# Reading a PIN protein's binding surface, mutation by mutation

A methionine on one of the target's helices stood at the center of this site's hydrophobic rim, with a proline beside it and a serine-bearing loop just beyond. The target was a putative toxin-antitoxin system toxin component of the PIN family, from a Candidatus Bathyarchaeota archaeon, possibly a single domain of that protein.

Target sequence: MKPRLVVDTNVLLSGIFFEKGNEAQVLKLVLEDRVGLLASLETLEELRETLARPKFHLSPPMSLAMFQAILGKCEVVLNTTEAEIRCRDKDDQKFLDCAHTGRADYLVTGDPDLLDMRQVGRTRILRAAELIRELKENGTRKRSDQGSLPKLKPSVREKHDRFD

Starting minibinder, 71 residues: MFRMIFLVIELIQELKDNGSDTEELKELIKYVYADVSQILEDIADDEDAEEEKEQAEEAMEALKEIYEELN

Here is the predicted structure of the unmutated complex.
């Protein structure tokens, strides 16, 4: 059962534009389907608008294509519930609402206002570095024969243990 | 950045396979190719960016192949 994350916009952007670092590792896990990426209409709209900002120097078609590629990796959370979330920063509320409604395991952010909350319901709020460390500990269990799949495909691709 | 660029190229391939409008897809490919070409030009003199140069060239070649298959 793979972890399900809400990831704030700045962490996603950092993973997109910088090849190294913990944010890049989070994005890599999303793209490899090692984690679930939850998003709501509100968080997706913020991502779309932010990718289109001129400071990233992407042509509009490239900006849209990157957005669509990320959207294709998302589990879209609908009908987000707002009432129980106690965030006073309205810009951060959409991530909390998405995590709450989608029952996220983690909310990944660098925002101190969110990090100071530490946990909301079942969702732990942590930095990309902390997430990577936590998933590295959990990922080491893949070695037990709980692997549901025999190694039938000759691993057309894979030696990647950069994460481990 | 190149991880996302290759994901965009995969999306372009899927759009082609699903029968998306050929002229719109060609235009998208031209914009993506131009953006990658600009990246390659920006790092051309950076001796420490050899892997990035290879990735840019690989991406441009993949885009060119898809473009020609649409003709």
């Amino acid at each position: 059962m793979k972890p399900r994350l809400v990831v704030d916009t700045n962490v996603l952007l950092s993973g997109i534009f910088f090849e190294k670092g913990n944010e890049a590792q989070v994005l890599k896990l999303v793209l490899e389907d090692r984690v679930g990426l939850l998003a709501s209409l509100e968080t997706l709209e913020e991502l779309r608008e932010t990718l289109a900002r001129p400071k990233f120097h992407l042509s509009p078609p490239m900006s849209l294509a990157m957005f669509q590629a990320i959207l294709g990796k998302c589990e879209v959370v609908l009908n987000t519930t707002e009432a129980e979330i106690r965030c006073r920063d309205k810009d951060d509320q959409k991530f909390l609402d998405c995590a709450h409604t989608g029952r996220a395991d983690y909310l990944v952010t660098g925002d101190p206002d969110l990090l100071d909350m530490r946990q909301v319901g079942r969702t732990r709020i942590l930095r990309a570095a902390e997430l990577i460390r936590e998933l590295k500990e959990n990922g080491t269990r893949k070695r037990s024969d709980q692997g549901s799949l025999p190694k039938l495909k000759p691993s057309v691709r894979e030696k990647h243990d950069r994460f481990d | 950045m190149f991880r996302m660029i290759f994901l965009v190229i995969e999306l372009i391939q899927e759009l082609k396979d699903n029968g998306s409008d050929t002229e719109e897809l060609k235009e998208l490919i031209k914009y993506v190719y131009a953006d990658v070409s600009q990246i390659l030009e920006d790092i051309a003199d950076d001796e420490d960016a050899e892997e990035e140069k290879e990735q840019a060239e690989e991406a441009m070649e993949a885009l060119k192949e898809i473009y020609e298959e649409l003709n």

That methionine, the target's M62, lay against the binder's second helix, while the first helix ran across the target's L27, L31, M66 and A69. All structures and binding outcomes here were computed, not measured. Each candidate carried mutations in the binder and was compared with the incumbent, the best design up to that point.

## 1. M1F

The predicted effect of M1F was negative. The binder's N-terminal methionine had packed against the target's F17 and made backbone hydrogen bonds with I16 and E19. With phenylalanine, no reliable pose emerged, perhaps because a rigid ring fitted less easily than a flexible chain.

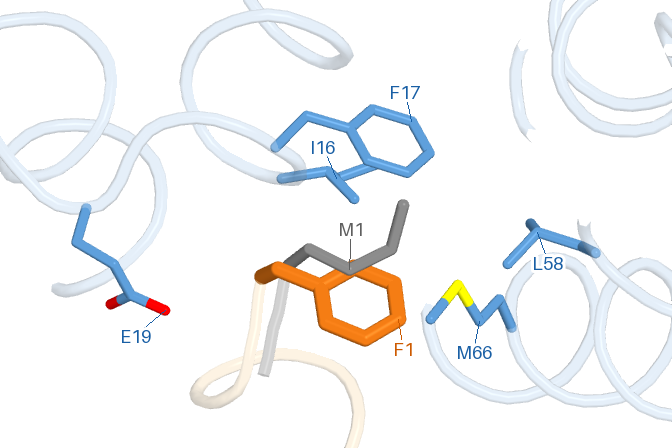
M1F near the target's I16, F17 and E19, with the old side chain gray, the new one orange and target residues blue. Each close-up shows one of several predicted models, with close polar atoms joined by dashes; the discussion ignores those that don't recur across predictions.

## 2. I5V/L7A

I5V/L7A was computed to be highly favorable. Both mutations shortened side chains on the first helix. V5 still grazed the target's M62 but no longer M66, and A7 kept L31 while giving up A69. Less bulk may have let the helix settle better, though neither mutation could be credited alone. This became the incumbent.

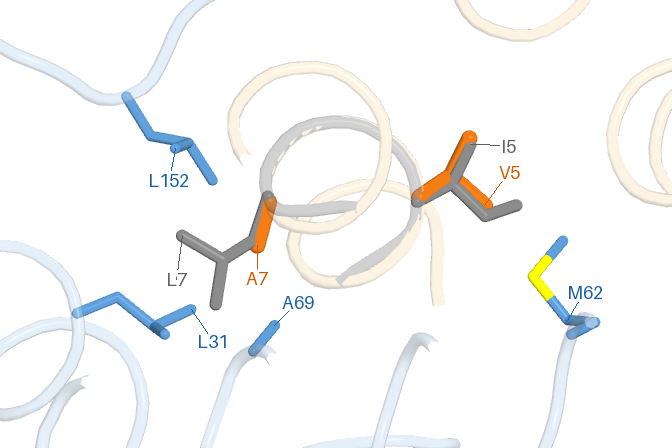
I5V/L7A with the target's L31, M62 and A69.

## 3. V36S

V36S was predicted to destabilize the complex greatly. The second-helix valine had only brushed the target's M62, yet serine left no dependable pose. So light a contact hardly explained this; the valine may also have supported the binder's own fold.

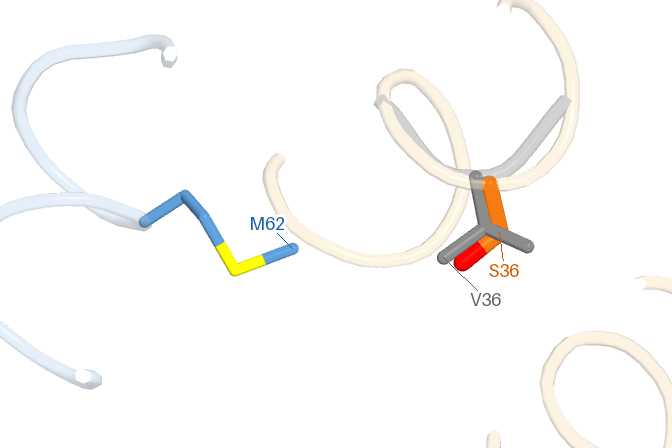
V36S beside the target's M62.

## 4. R3L

With R3L, the modelled interaction got stronger. Arginine had formed a salt bridge and a backbone hydrogen bond with the target's E19. Leucine lost both, but kept K28 and L31 and added packing on L27. An uncharged side chain may have suited this greasy patch next to a lysine. R3L was carried forward.

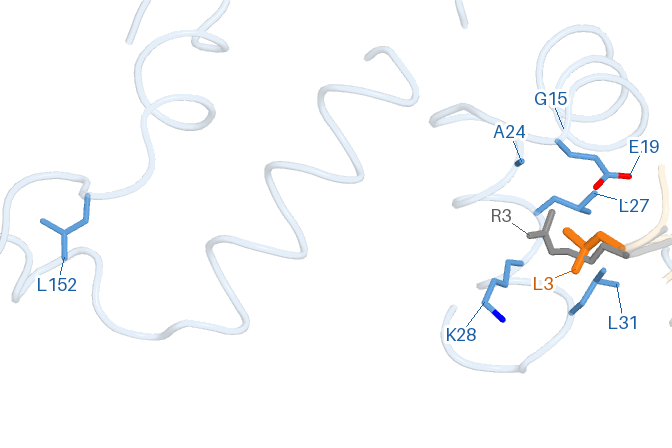
R3L among the target's E19, L27, K28 and L31.

## 5. L3R/V8L

L3R/V8L had a strongly negative predicted effect. It undid the previous mutation and enlarged the valine resting on the target's M62, A65 and M66, and the binder could no longer be placed with confidence. Arginine had been accommodated before, which suggested crowding by L8, although that mutation was not isolated.

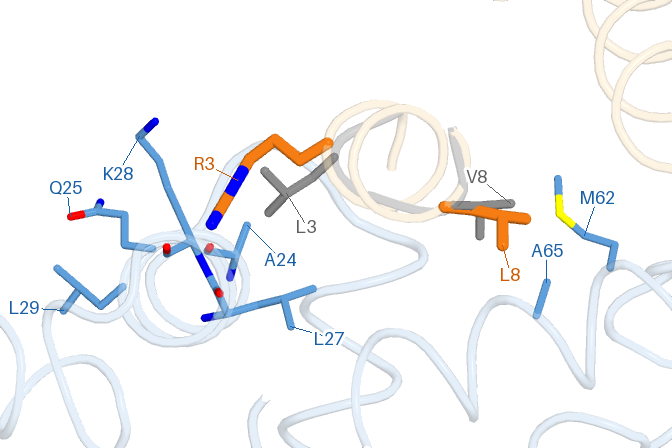
L3R/V8L with the target's L27, K28, M62 and A65.

## 6. F2M/K30Q

F2M/K30Q was predicted to stabilize the complex. M2 kept phenylalanine's packing and backbone hydrogen bond with the target's E19, and position 30 had no consistent target contact before or after. The pose shifted: the binder's M1 gained the target's M66, its L11 lost A69, and its E52 approached the like-charged E19. The new M1 packing may have helped. Both mutations joined the incumbent.

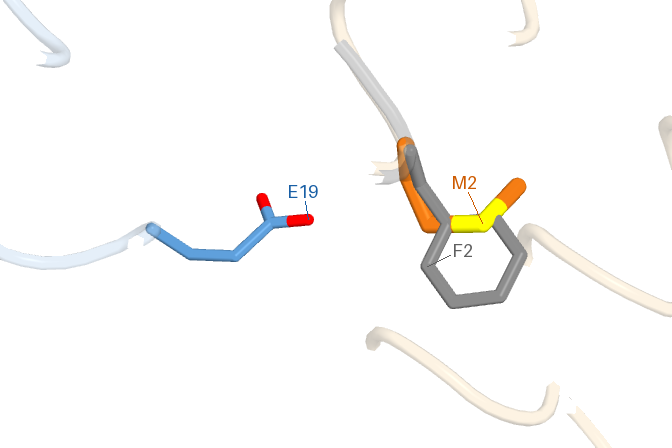
F2M next to the target's E19.

## 7. V32F/D35E

For V32F/D35E, the modelled interaction got much weaker. Both original residues had packed on the target's M62, and D35 had hydrogen-bonded to the side chain and backbone of S59. Enlarging both left no credible pose, plausibly by overfilling a close fit.

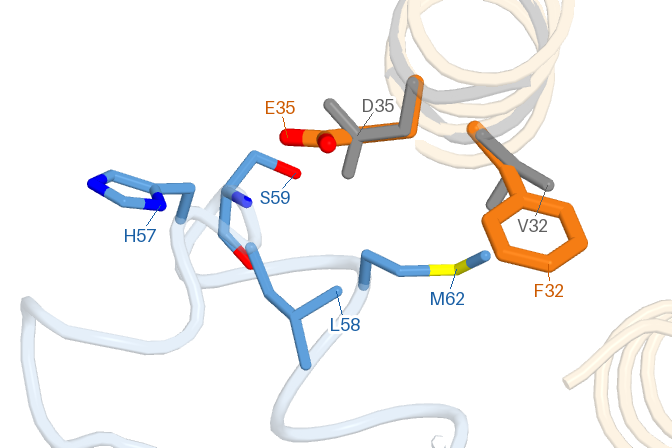
V32F/D35E near the target's S59 and M62.

## 8. Y31E

Y31E was computed to be unfavorable. Glutamate still touched the target's P61, but the pose moved. The binder's V8 lost M62, its L28 lost P61, and its D35 lost the bond to the S59 backbone. Aromatic rings pack well on proline, and a charged chain was probably a poor substitute.

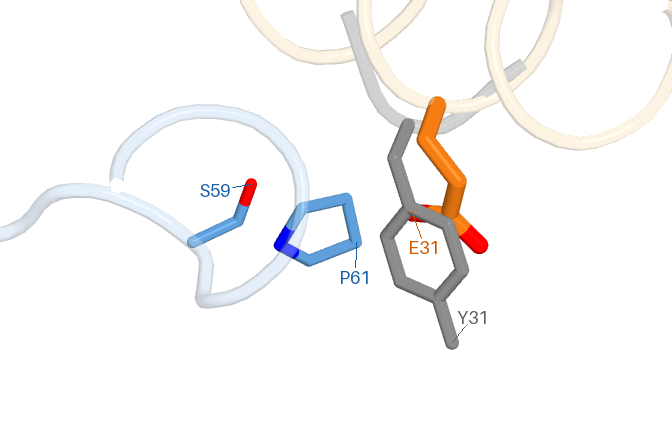
Y31E with the target's S59 and P61.

## 9. V8I/D35E

The predicted effect of V8I/D35E was strongly negative. I8 retained valine's partners, and E35 still touched the target's M62, but the hydrogen bonds to S59 vanished. As the pose shifted, the binder's L11, L28 and V32 lost packing on A65, P61 and M62, respectively. Glutamate's extra carbon may have misplaced the carboxylate, though I8 could have shared the blame.

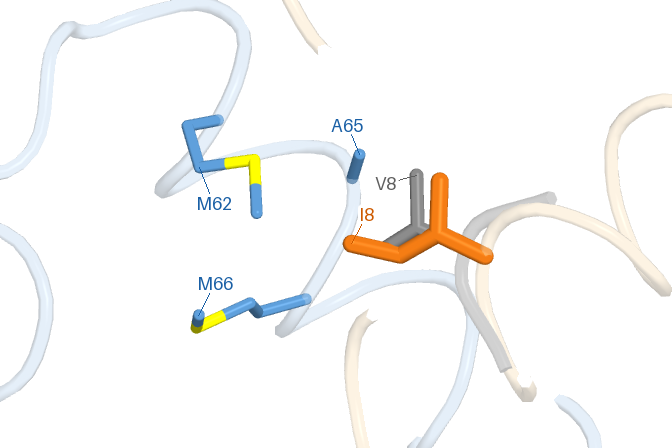
V8I against the target's M62, A65 and M66.

## 10. L28H

L28H was computed to be highly unfavorable. Leucine had packed on the target's P61, whereas the more polar histidine only skimmed P61 and A65. The binder also lost V8's contact with M62, L11's with A65 and D35's bond to the S59 backbone, suggesting that leucine helped seat both helices.

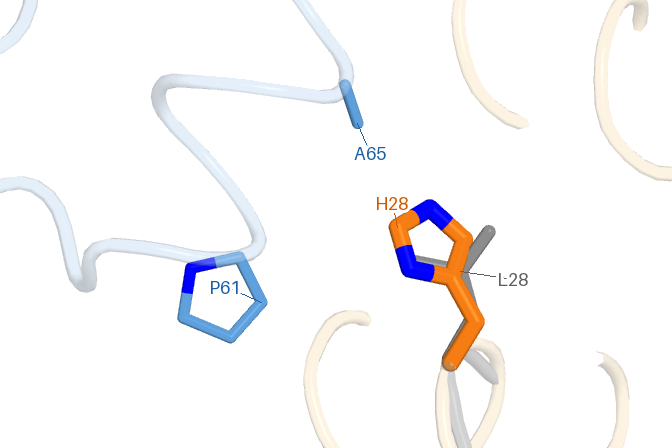
L28H beside the target's P61 and A65.

## 11. M1K

M1K made the modelled interaction far weaker. Lysine preserved the backbone hydrogen bonds and the contact with the target's F17, but lost M66 in a shifted pose. It matched methionine's flexibility, so its charged tip was the likely problem in these hydrophobic surroundings.

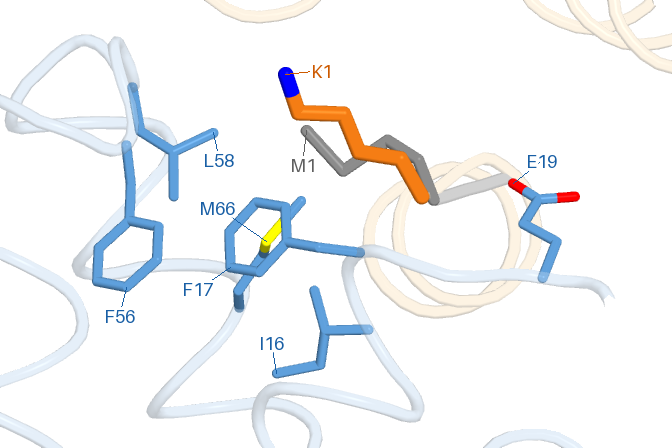
M1K among the target's I16, F17, E19 and M66.

## 12. L3Q

The predicted effect of L3Q was essentially neutral. In a shifted pose, glutamine kept the target's L27, K28 and L31, reached L152 and hydrogen-bonded to the backbone of A24. That bond may have offset the cost of burying an amide. The incumbent kept leucine.

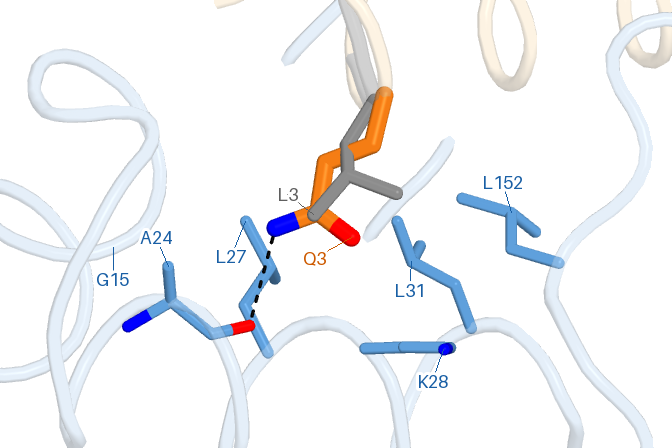
L3Q with the target's A24, L27, K28, L31 and L152.

## 13. D35R

D35R was predicted to destabilize the complex severely. Arginine still packed on the target's M62 but made no hydrogen bonds to S59. The binder moved, its L28 gaining A65 and its Y31 gaining S59, while V8 and V32 came off M62. Even moving the binder's E52 away from E19 did not compensate, which pointed to the value of a short hydrogen-bond acceptor at position 35.

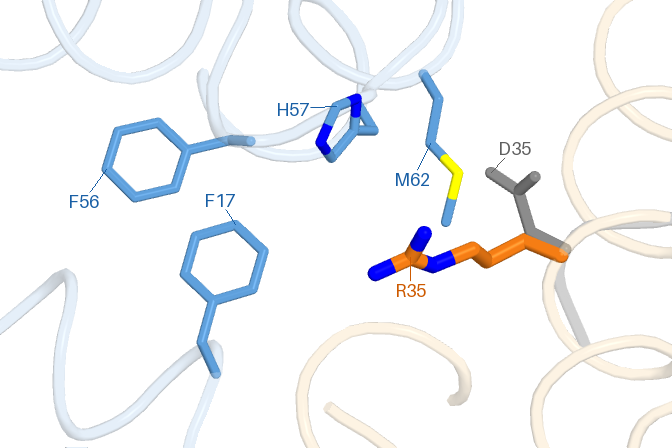
D35R near the target's F17, F56, H57 and M62.

## 14. A7S/D35W

A7S/D35W was computed to be very unfavorable. It put a hydroxyl where alanine had met the target's L31 and a bulky ring where aspartate had bonded to S59. No trustworthy pose resulted, and either change could have been responsible.

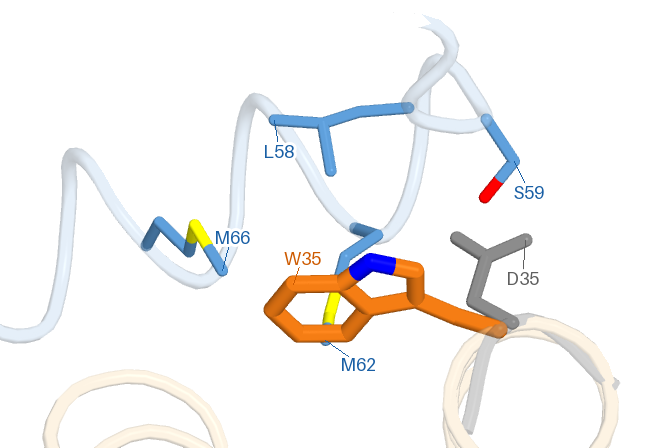
D35W with the target's L58, S59, M62 and M66.

## 15. L28F/Y31R

With L28F/Y31R, the modelled interaction weakened sharply. Both new residues touched the target's P61, and F28 also reached A65. However, the pose shifted, separating the binder's V8 from M62 and its D35 from the S59 backbone. Extra contact at the proline seemed to come at the expense of the neighboring fit.

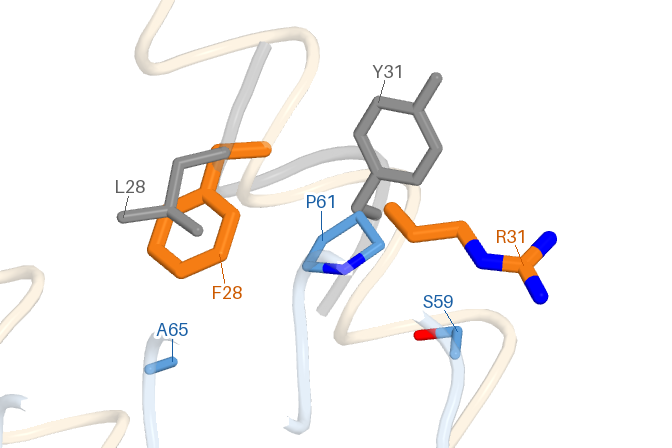
L28F/Y31R around the target's S59, P61 and A65.

## 16. M1I/M4L

M1I/M4L had a large negative predicted effect. I1 retained methionine's contacts, while L4 held the target's I16, L31, M66 and I70 but fell short of L27. The pose changed, with the binder's D35 gaining packing on S59 and V8 losing M62. Branched side chains may have followed this surface less well than methionines.

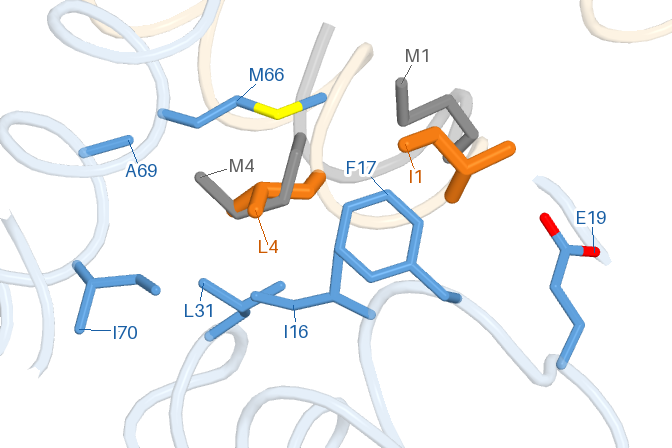
M1I/M4L among the target's I16, F17, L31, M66 and I70.

## 17. A7N

A7N was predicted to destabilize the complex greatly. Alanine had rested on the target's L31, and asparagine left the binder without a convincing pose. Its amide probably found no hydrogen-bond partner on that nonpolar surface.

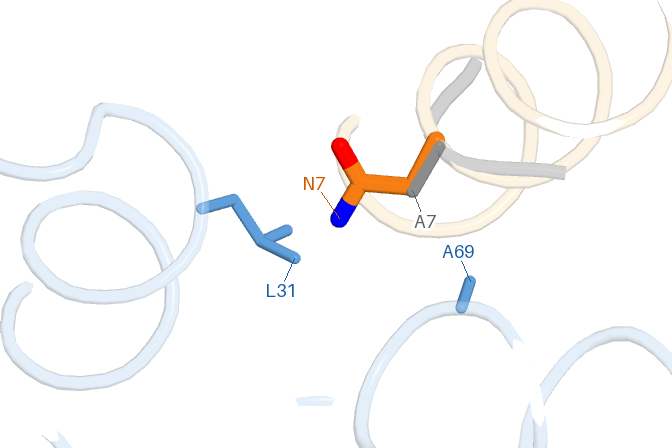
A7N beside the target's L31 and A69.

## 18. M1I/V5I

M1I/V5I was computed to be unfavorable. I1 again kept methionine's partners, and the restored I5 lightly touched the target's M66 as well as M62. These nearly unchanged contacts did not explain the decline.

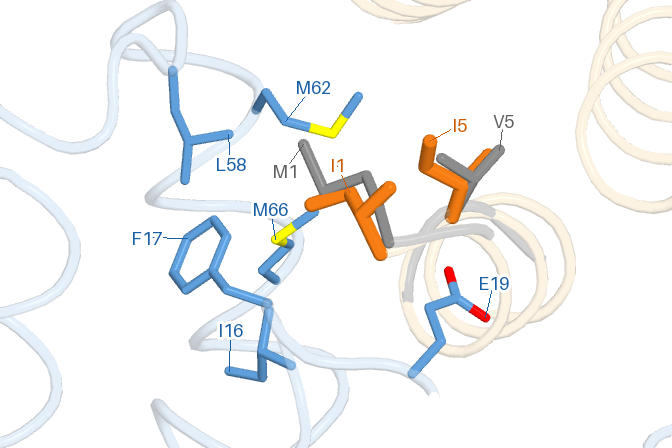
M1I/V5I with the target's I16, F17, M62 and M66.

## 19. A7W/E10Y

The modelled interaction got weaker with A7W/E10Y. W7 kept the target's L31 and reached P150, while Y10 grazed L152 where glutamate had made no lasting contact. In the shifted pose, the binder's F6 met P150, Q13 met K153, and D17 formed a salt bridge with K153. These additions near the target's C-terminus apparently did not offset the altered seating.

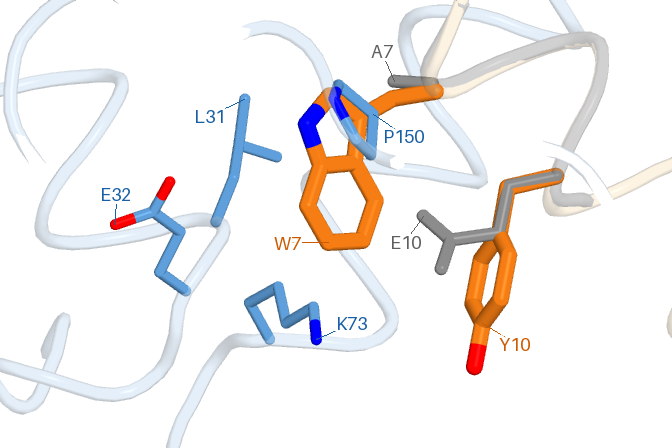
A7W/E10Y near the target's L31, E32, K73 and P150.

## What the predictions favored

The best design was candidate 6, carrying F2M/R3L/I5V/L7A/K30Q. Its interface was modelled with confidence, and its predicted binding was far better than that of the starting design.

Final sequence: MMLMVFAVIELIQELKDNGSDTEELKELIQYVYADVSQILEDIADDEDAEEEKEQAEEAMEALKEIYEELN

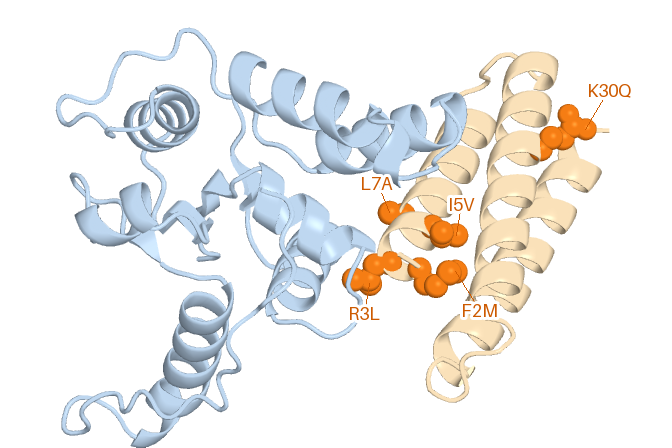
The final complex, with the target pale blue, the binder pale orange and side chains that differ from the start as orange spheres.

At the binder's N-terminus, the predictions favored flexible, nonpolar side chains: M1 against the target's F17 and M66, with backbone bonds to I16 and E19, and M4 spanning I16, L27, L31, M66 and I70. Position 3 accepted leucine or glutamine against the target's L27, K28 and L31. Further along, the preferred residues were compact and nonpolar, with V5, A7 and V8, although only the polar A7N was tested alone at these positions.

On the second helix, the predictions favored L28 and Y31 around the target's P61, V32 and V36 near M62, and the short D35 hydrogen-bonding to S59. They disfavored a ring or charge at position 1, polar replacements at 7, 28 and 36, and charge at 31, and every candidate that replaced D35 fared far worse. Added contacts generally did not pay when the binder lost its hold on the target's M62 and S59.